# An antibody Fv against the Cas4 exonuclease

The surface this antibody covers is made largely of two loops, flanked by parts of strands and helices. It belongs to the CRISPR-associated exonuclease Cas4 from Chloroflexota, possibly a single domain of it. All structures and outcomes here are model predictions, and experiments might show something different.

Target: MTNWLVEVTDLKQYTCCPRIVFYRYCLPTIRPLTFLMEEGIRRHEEEEDREERRSLRHYQLEEGERYFHVALQSERLGLTARIDLAIVTPSRTALGAEAIVVEYKDSEQKAGAHFKLQLAAYALLLEEAWNIPVKRGFIYSIPQRRAEAVVITPLLRKKVVQTVSHIRHLVQRQEMPDPTSAQGRCATCEFRRFCNDVV

Starting Fv: VH: EVKLVESGGGLVKPGGSLKLSCAASGFTISRYPMSWVRQTADKRLEWVASILNFGFKYYSGSVKGRFTISRDIARNILYLQMSSLRSEDTAMYYCARYDVLRLRSEHWGQGTLVTVSS VL: DVVVTQTPLSLPVSLGDQASISCRSSEVIPEDDGDYDLEWYLQKPGQSPKLLIYKASDRRPGVPDRFSGSGSGTDFTLKISRVEAEDLGVYYCFDYSNRDAKFGGGTKLEIK

In silico complex, binder last:
């Protein structure tokens, strides 16, 4: 069986605008600039060096073990991802541990729904692979040097599963979806010129 | 099928040492919290030690400093190294697995008897 | 040190009776999203203990609904609505809400 896996970054992009995912999979000749991707990767590597020295209290933890670049995939979830940072911490009990997931960002703005969905997808993957509960995650703003806590709620978990299904349906049908209702996002969208029906 | 088989029990004099083993099959021991629990002749149960998914270790106050929990992940074996044994350590020793995410099953072995006597 | 006290130590019953077993911890067992780190086990002669109830109130799959767990704070209860012969044995509560995990002393459920 040759099932492809949805990349978790596509869940984030789908939440921003479903057409971004459509262009990625259905019109593959349209591609973002590789230089911008390489620059983001380099900044994350530099931030990881700083992370090794960072207090765990940024993540509301007193102790824990850091794991960088956690590559996971799941046939059951239909997802694949590379998690920037996972931290394993002992729980309050003799029988349990907890993990948190961390995503770095280069923005000073508060994390939107798309980042929260991304963290929830990471949580589902990590729970399956490591058999450890993941109840929360953090979006770490590199410029602000500050982490924003995100609770991984049952609703977010359900939305991950639903969004994977929507993306797979979109790709299977090869039909251009309606654009995002948040059309302010279109001003900075790399695909704007291919969307003849947005204002 | 999950299976846990303890071994290494026996008769030992006070102050002696003994190493218990728990062979696990049907799952990977590094994915679950693993514990040792003992039962004395009066049927009281006592949690002894735990080793968690990522190697964090905890001990009951009665054995801390004398017992060491460990595991061999490659061989899928849990260990309990017992030192400075006392007569009150006489018990049937069980290993047990706790399934944190499923919350609907746990598994115990059949036990191995440790007798500490002069 | 956490102390977990079970009462009664022996509970003689007739088949079909209701049975009630009490478990008290010397420290408050905190609630985590409606869940408690408190379990109930049954040990039959010649067997290892087997889990009946987890999270103080949730039955393990396959456990009959005549078993129910309840409680909060320091006081927890296991009830059996109609005792059957297969229910006989020794019951233990297990408080693992902190890193000093403790079993209760046990309650022997036996025929009068």
């Amino acid at each position: 069986m040759t099932n492809w896996l949805v990349e978790v970054t596509d869940l984030k992009q789908y939440t921003c605008c479903p057409r971004i995912v459509f262009y990625r999979y259905c019109l593959p000749t349209i591609r973002p600039l590789t230089f911008l991707m390489e620059e983001g990767i380099r900044r994350h590597e530099e931030e990881e060096d700083r992370e090794e020295r960072r207090s765990l209290r940024h993540y509301q933890l007193e102790e824990g073990e850091r794991y960088f670049h956690v590559a996971l995939q799941s046939e059951r979830l239909g997802l694949t991802a590379r998690i920037d940072l996972a931290i394993v911490t002992p729980s309050r009990t003799a029988l349990g541990a907890e993990a948190i997931v961390v995503e770095y960002k280069d923005s000073e703005q508060k994390a939107g729904a798309h980042f929260k969905l991304q963290l929830a997808a990471y949580a589902l993957l990590l729970e399956e692979a490591w058999n450890i509960p993941v109840k929360r995650g953090f979006i770490y703003s590199i410029p602000q040097r500050r982490a924003e806590a995100v609770v991984i709620t049952p609703l977010l978990r359900k939305k991950v599963v639903q969004t994977v299904s929507h993306i797979r349906h979109l790709v299977q049908r090869q039909e251009m979806p309606d654009p995002t209702s948040a059309q302010g996002r279109c001003a900075t969208c790399e695909f704007r010129r291919f969307c003849n029906d947005v204002v | 099928e999950v299976k846990l088989v303890e071994s290494g029990g026996g008769l030992v004099k006070p102050g002696g040492s003994l190493k218990l083993s728990c062979a696990a099959s049907g799952f990977t021991i590094s994915r679950y919290p693993m514990s040792w629990v003992r039962q004395t002749a009066d049927k009281r149960l006592e949690w002894v030690a735990s080793i968690l998914n990522f190697g964090f270790k905890y001990y009951s106050g009665s054995v801390k400093g004398r017992f060491t929990i460990s595991r061999d992940i490659a061989r899928n074996i849990l260990y309990l190294q017992m030192s400075s044994l006392r007569s009150e350590d006489t018990a049937m020793y069980y290993c047990a697995r706790y399934d944190v995410l499923r919350l609907r099953s746990e598994h115990w072995g059949q036990g191995t008897l440790v007798t500490v006597s002069s | 040190d956490v102390v977990v006290t079970q009462t009664p130590l022996s509970l003689p019953v007739s088949l079909g009776d209701q049975a009630s077993i009490s478990c008290r911890s010397s420290e408050v067992i905190p609630e985590d999203d409606g869940d408690y780190d408190l379990e109930w086990y049954l040990q039959k002669p010649g067997q290892s203990p087997k889990l009946l109830i987890y999270k103080a109130s949730d039955r393990r799959p396959g456990v009959p609904d005549r078993f129910s767990g309840s409680g909060s704070g320091t006081d927890f209860t296991l009830k059996i609505s109609r005792v059957e012969a297969e229910d006989l044995g020794v019951y233990y509560c297990f408080d693992y809400s902190n890193r000093d995990a403790k079993f209760g002393g046990g309650t022997k459920l036996e025929i009068k």

Numbering is sequential along each chain. Antibody residues are labelled VH or VL, and all others are the target's. One target loop runs from Ser91 to Gly96, and the other includes Asn131 to Lys135. Beside them, VH Phe54 and VH Phe56 cover a largely hydrophobic patch around Val88. Each round mutates the parent, the best design so far, and is compared with it.

## Around the Ser91 to Gly96 loop

The first round makes VL D37E in CDR-L1, and the ranking hardly moves. The aspartate forms a salt bridge with Arg92, whereas the longer glutamate only grazes Thr93. That bridge seems dispensable, and the parent stays.

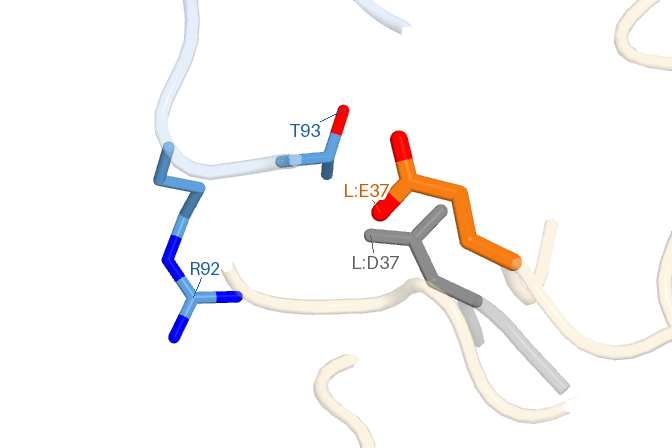
VL D37E near Arg92 and Thr93, with the old side chain gray, the new one orange and target residues blue. Throughout, dashed lines are the polar contacts of just the one model drawn; a bond that most other predictions lack is treated as absent in the text.

VL R99Y, in CDR-L3, ranks far lower and is dropped. The arginine forms a salt bridge with Glu63, touches Thr93 and hydrogen-bonds to the backbone of Ser91, while its own backbone pairs with that of Arg92. With tyrosine, no reliable binding geometry emerges. A rigid, uncharged ring is probably a poor substitute for a flexible hydrogen-bond donor.

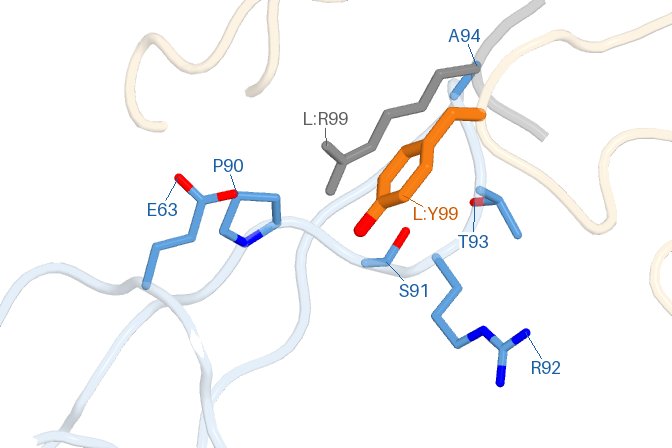
VL R99Y with Glu63 and Pro90 to Ala94.

VH P33E, in CDR-H1, is predicted to destabilize the complex severely and is discarded. Proline rests against Leu95, but the glutamate variant cannot be placed on the target with confidence. Putting a charge against a hydrophobic side chain may be costly, as may losing proline's rigidity.

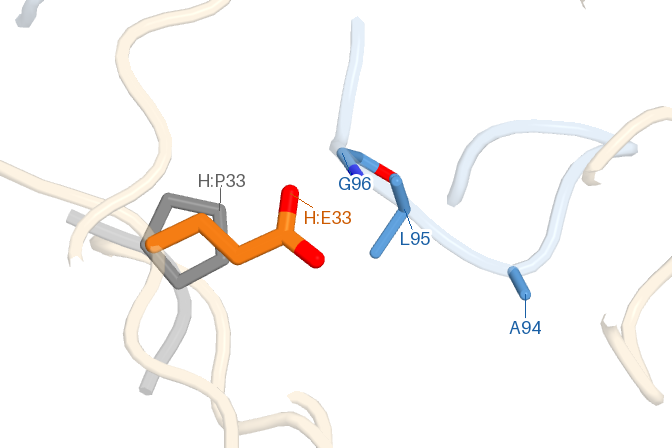
VH P33E with Ala94, Leu95 and Gly96.

## CDR-H3 and CDR-H1

With VH V100Q, the modelled interaction gets stronger, and this design becomes the parent. Valine contacts only Pro133. Glutamine keeps that contact, reaches Gly96 and hydrogen-bonds to the backbones of Ala97 and Asn131. Its longer, polar side chain links the two target loops, which plausibly explains the gain. Elsewhere, VH Asn53 now meets Ile132, VL Phe94 meets Leu95 and VL Arg99 meets Pro90.

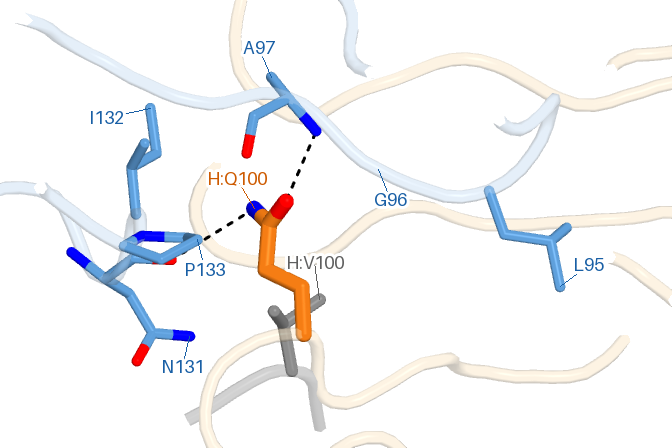
VH V100Q with Gly96, Ala97, Asn131 and Pro133.

The next round pairs VH S35E with VH L101V and underperforms in silico, so neither is kept. Glutamate presses on Leu95, which serine only brushes. Valine retains Asn131 and picks up Ile132, but gives up leucine's contacts with Glu127 and Pro133. VH Asn53 also loses Ile132, and VH Gln100 loses its bond to Asn131. Either the charge or the shorter side chain could be responsible.

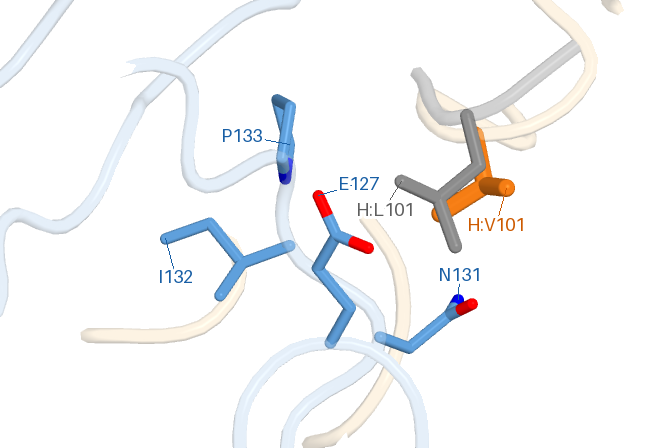
VH L101V with Glu127, Asn131, Ile132 and Pro133.

Together, VH L103P and VH E106V rank higher, and both pass into the new parent. Neither position contacts the target consistently, before or after, and the bond from VH Gln100 to Asn131 disappears. The contacts therefore do not explain the gain. A change in the shape or stiffness of CDR-H3 is possible, but neither mutation can be credited alone.

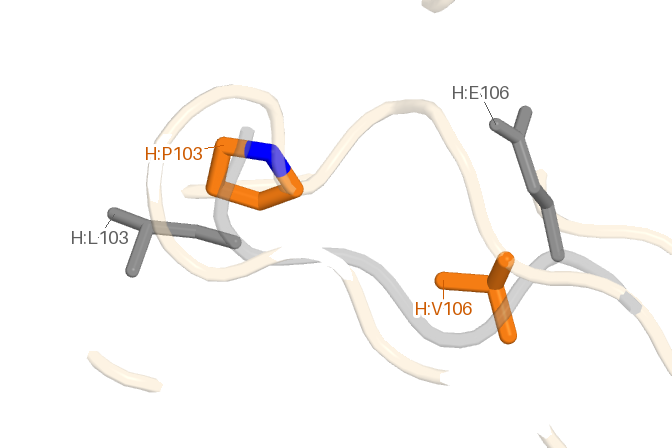
VH L103P and VH E106V, with no target residue close enough to draw.

VH T28S makes no appreciable difference in silico and is left behind. Neither small hydroxyl side chain has a lasting contact with the target, although a backbone hydrogen bond appears elsewhere, between VL Asn98 and Ala94.

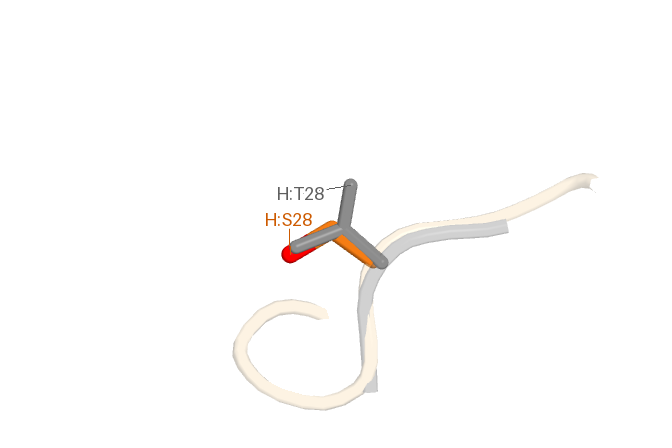
VH T28S, with no target residue near enough to show.

## The backbone from Ser91 to Ala94

VH S50G, in CDR-H2, weakens the modelled interaction and is rejected. Serine hydrogen-bonds to the backbone of Ala94, which glycine has no side chain to reach. VH Tyr58 loses Ala94 too, suggesting that the hydroxyl helps hold the loop in place.

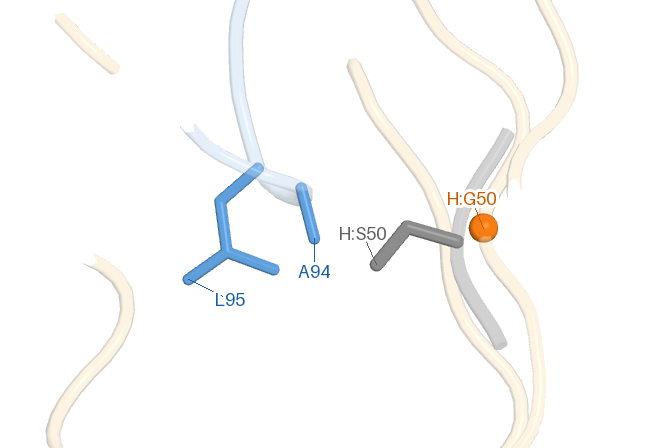
VH S50G with Ala94 and Leu95.

VL R99G ranks below the parent, so arginine stays. The backbone pairing with Arg92 survives, but the Glu63 salt bridge, the Ser91 hydrogen bond and the contacts with Pro90 and Thr93 all go. Taken with the tyrosine result, this suggests that the arginine side chain itself matters.

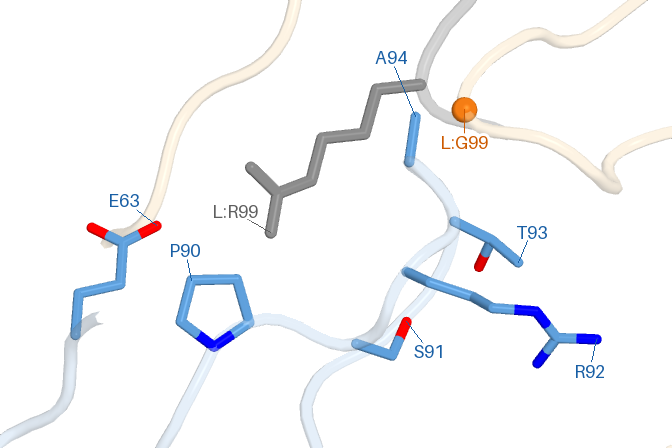
VL R99G with Glu63 and Pro90 to Ala94.

## Asn131 to Lys135

VH L101I is predicted to destabilize the complex and is not retained. Both isomers contact Glu127, Asn131, Ile132 and Pro133, so the contacts leave the result unexplained. Isoleucine branches closer to the backbone, as valine does, and may fit less comfortably.

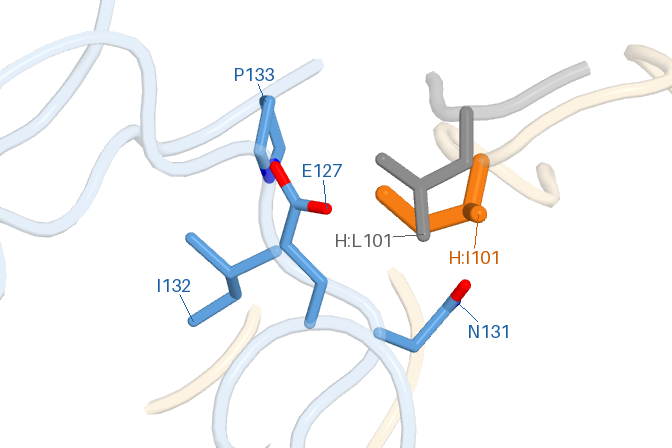
VH L101I with Glu127, Asn131, Ile132 and Pro133.

VH D99Q ranks level with the parent, which remains unchanged. Glutamine hydrogen-bonds to Asn131, which aspartate only skims. The new bond may merely replace one with water.

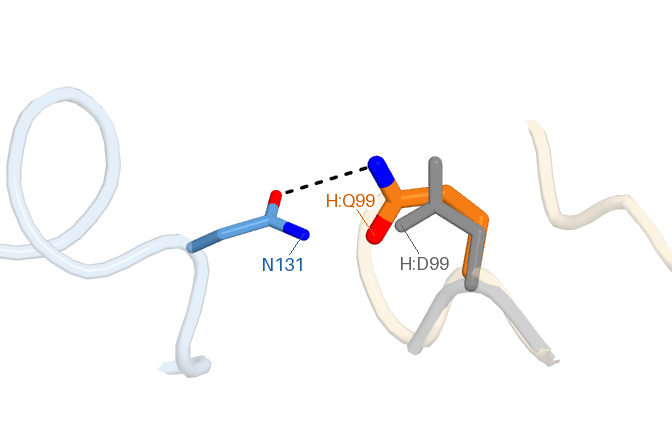
VH D99Q with Asn131.

VL D37Y leaves the modelled interaction about as strong as before and is set aside. In this parent, aspartate just brushes Thr93. Tyrosine lies against Thr93 and hydrogen-bonds to Lys135, while VL Pro30 gains a contact with Arg92. More contacts need not mean better predicted binding.

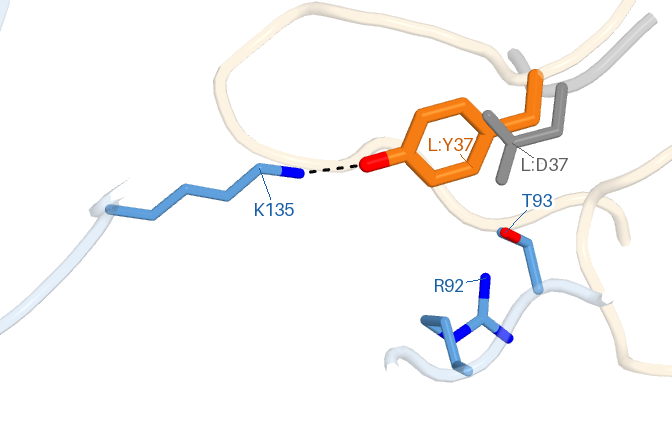
VL D37Y with Arg92, Thr93 and Lys135.

Combining VH Y32Q with VL D32S lowers the ranking, and both are dropped. At VH position 32, tyrosine and glutamine alike only graze Asn131. In VL, serine gives up aspartate's salt bridge with Lys135 and makes only glancing contact with it and Arg92. The lost charge pair is a plausible cause, though the round cannot separate the two mutations.

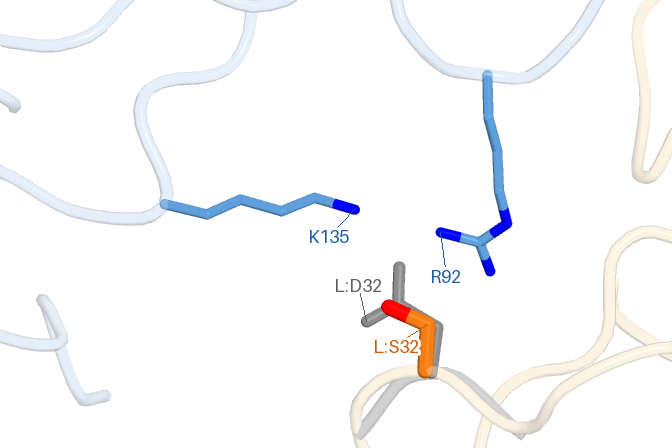
VL D32S with Arg92 and Lys135.

## CDR-H2, CDR-H3 and CDR-L1

VH L52A outperforms the parent in silico and replaces it. Leucine contacts Pro90, Leu95, Gly96 and Ala97, while alanine touches only Gly96. Its neighbours, however, gain: VH Pro33 reaches Gly96, VH Phe56 reaches Ala97, and VH Tyr58 hydrogen-bonds to the backbone of Ser91. Removing bulk may let the loop settle closer to VH. The improvement comes despite VL Phe94 losing Leu95, VL Tyr96 losing Thr93, and VL Arg99 losing its Glu63 salt bridge.

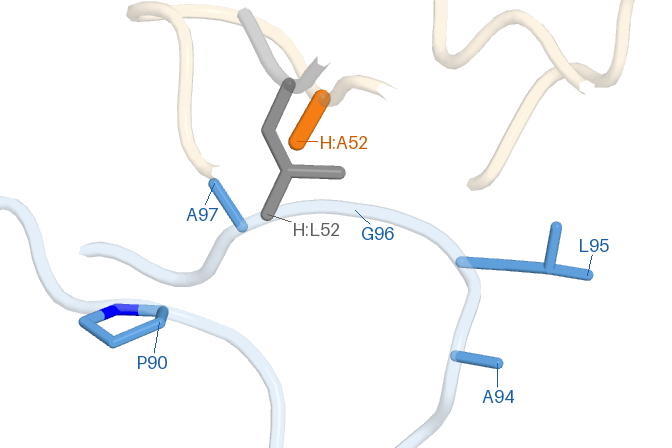
VH L52A with Pro90 and Ala94 to Ala97.

The modelled interaction gets weaker with VH L101E, so leucine remains. Glutamate abandons Glu127, Ile132 and Pro133 and scarcely reaches Asn131. VH Asn53 loses Ile132, and VH Gln100 loses both Gly96 and its bond to Ala97. A negative charge probably suits neither the hydrophobic surface nor nearby Glu127.

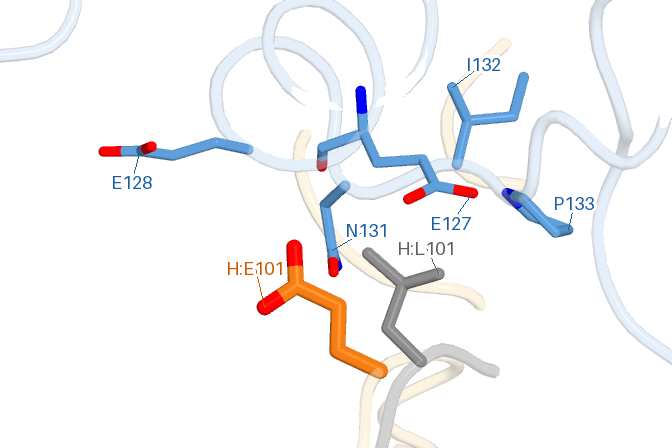
VH L101E with Glu127, Glu128 and Asn131 to Pro133.

VL D37H ranks much like the parent and is not adopted. Histidine makes fuller contact with Thr93 than aspartate does, but VL Arg99 loses Thr93 and VL Asp33 loses Pro154. As with glutamate and tyrosine, the position appears tolerant.

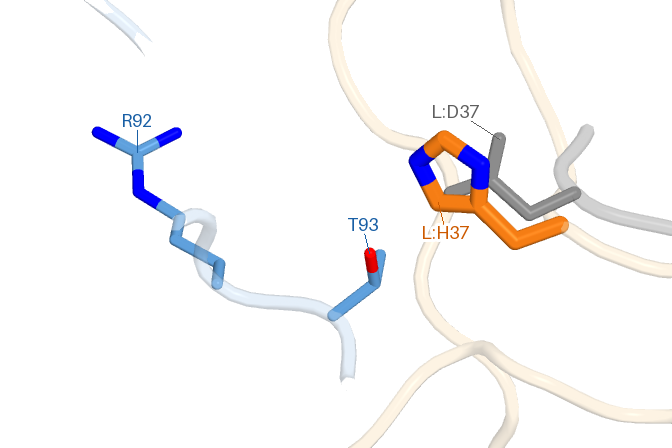
VL D37H with Arg92 and Thr93.

## The interface as a whole

The best design carries VH L52A, V100Q, L103P and E106V, with VL unchanged. It ranks far higher than the start, and its interface is predicted with confidence.

Final Fv: VH: EVKLVESGGGLVKPGGSLKLSCAASGFTISRYPMSWVRQTADKRLEWVASIANFGFKYYSGSVKGRFTISRDIARNILYLQMSSLRSEDTAMYYCARYDQLRPRSVHWGQGTLVTVSS VL: DVVVTQTPLSLPVSLGDQASISCRSSEVIPEDDGDYDLEWYLQKPGQSPKLLIYKASDRRPGVPDRFSGSGSGTDFTLKISRVEAEDLGVYYCFDYSNRDAKFGGGTKLEIK

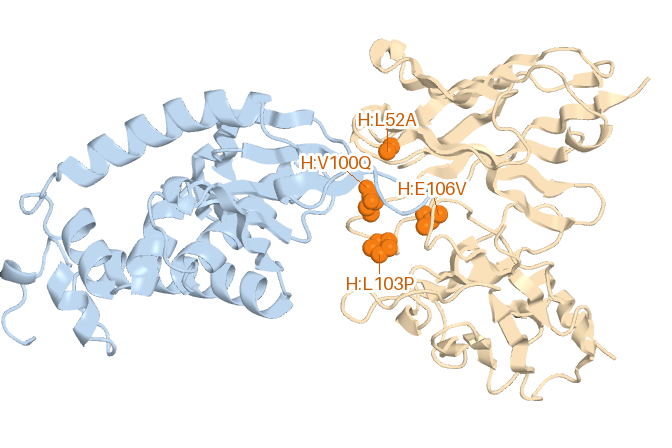
The final complex, with the target pale blue, the Fv pale orange and the mutated side chains as orange spheres.

The predictions favor a binder that fits closely around the Ser91 to Gly96 loop and offers hydrogen bonds to its backbone. VH Ser50 bonds to Ala94 and VL Arg99 to Ser91 and Arg92, while VH Gln100 ends up bonding to Leu95 and Ala97. A small residue at VH position 52 appears to leave the loop room, and VH Pro33 gives Leu95 a nonpolar partner.

On the other loop, they favor leucine at VH position 101 against Ile132 and Pro133, and probably an acidic VL residue 32 opposite Lys135. VH Phe54 and VH Phe56 still cover the Val88 patch, though neither is tested. VH Pro103 and VH Val106 are favored as a pair, without steady target contact, while VL position 37 and VH positions 28 and 99 tolerate the changes tried.

The predictions argue against glutamate at VH position 33 or 101, early branching at VH position 101, and removing the side chains that hold the loop's backbone.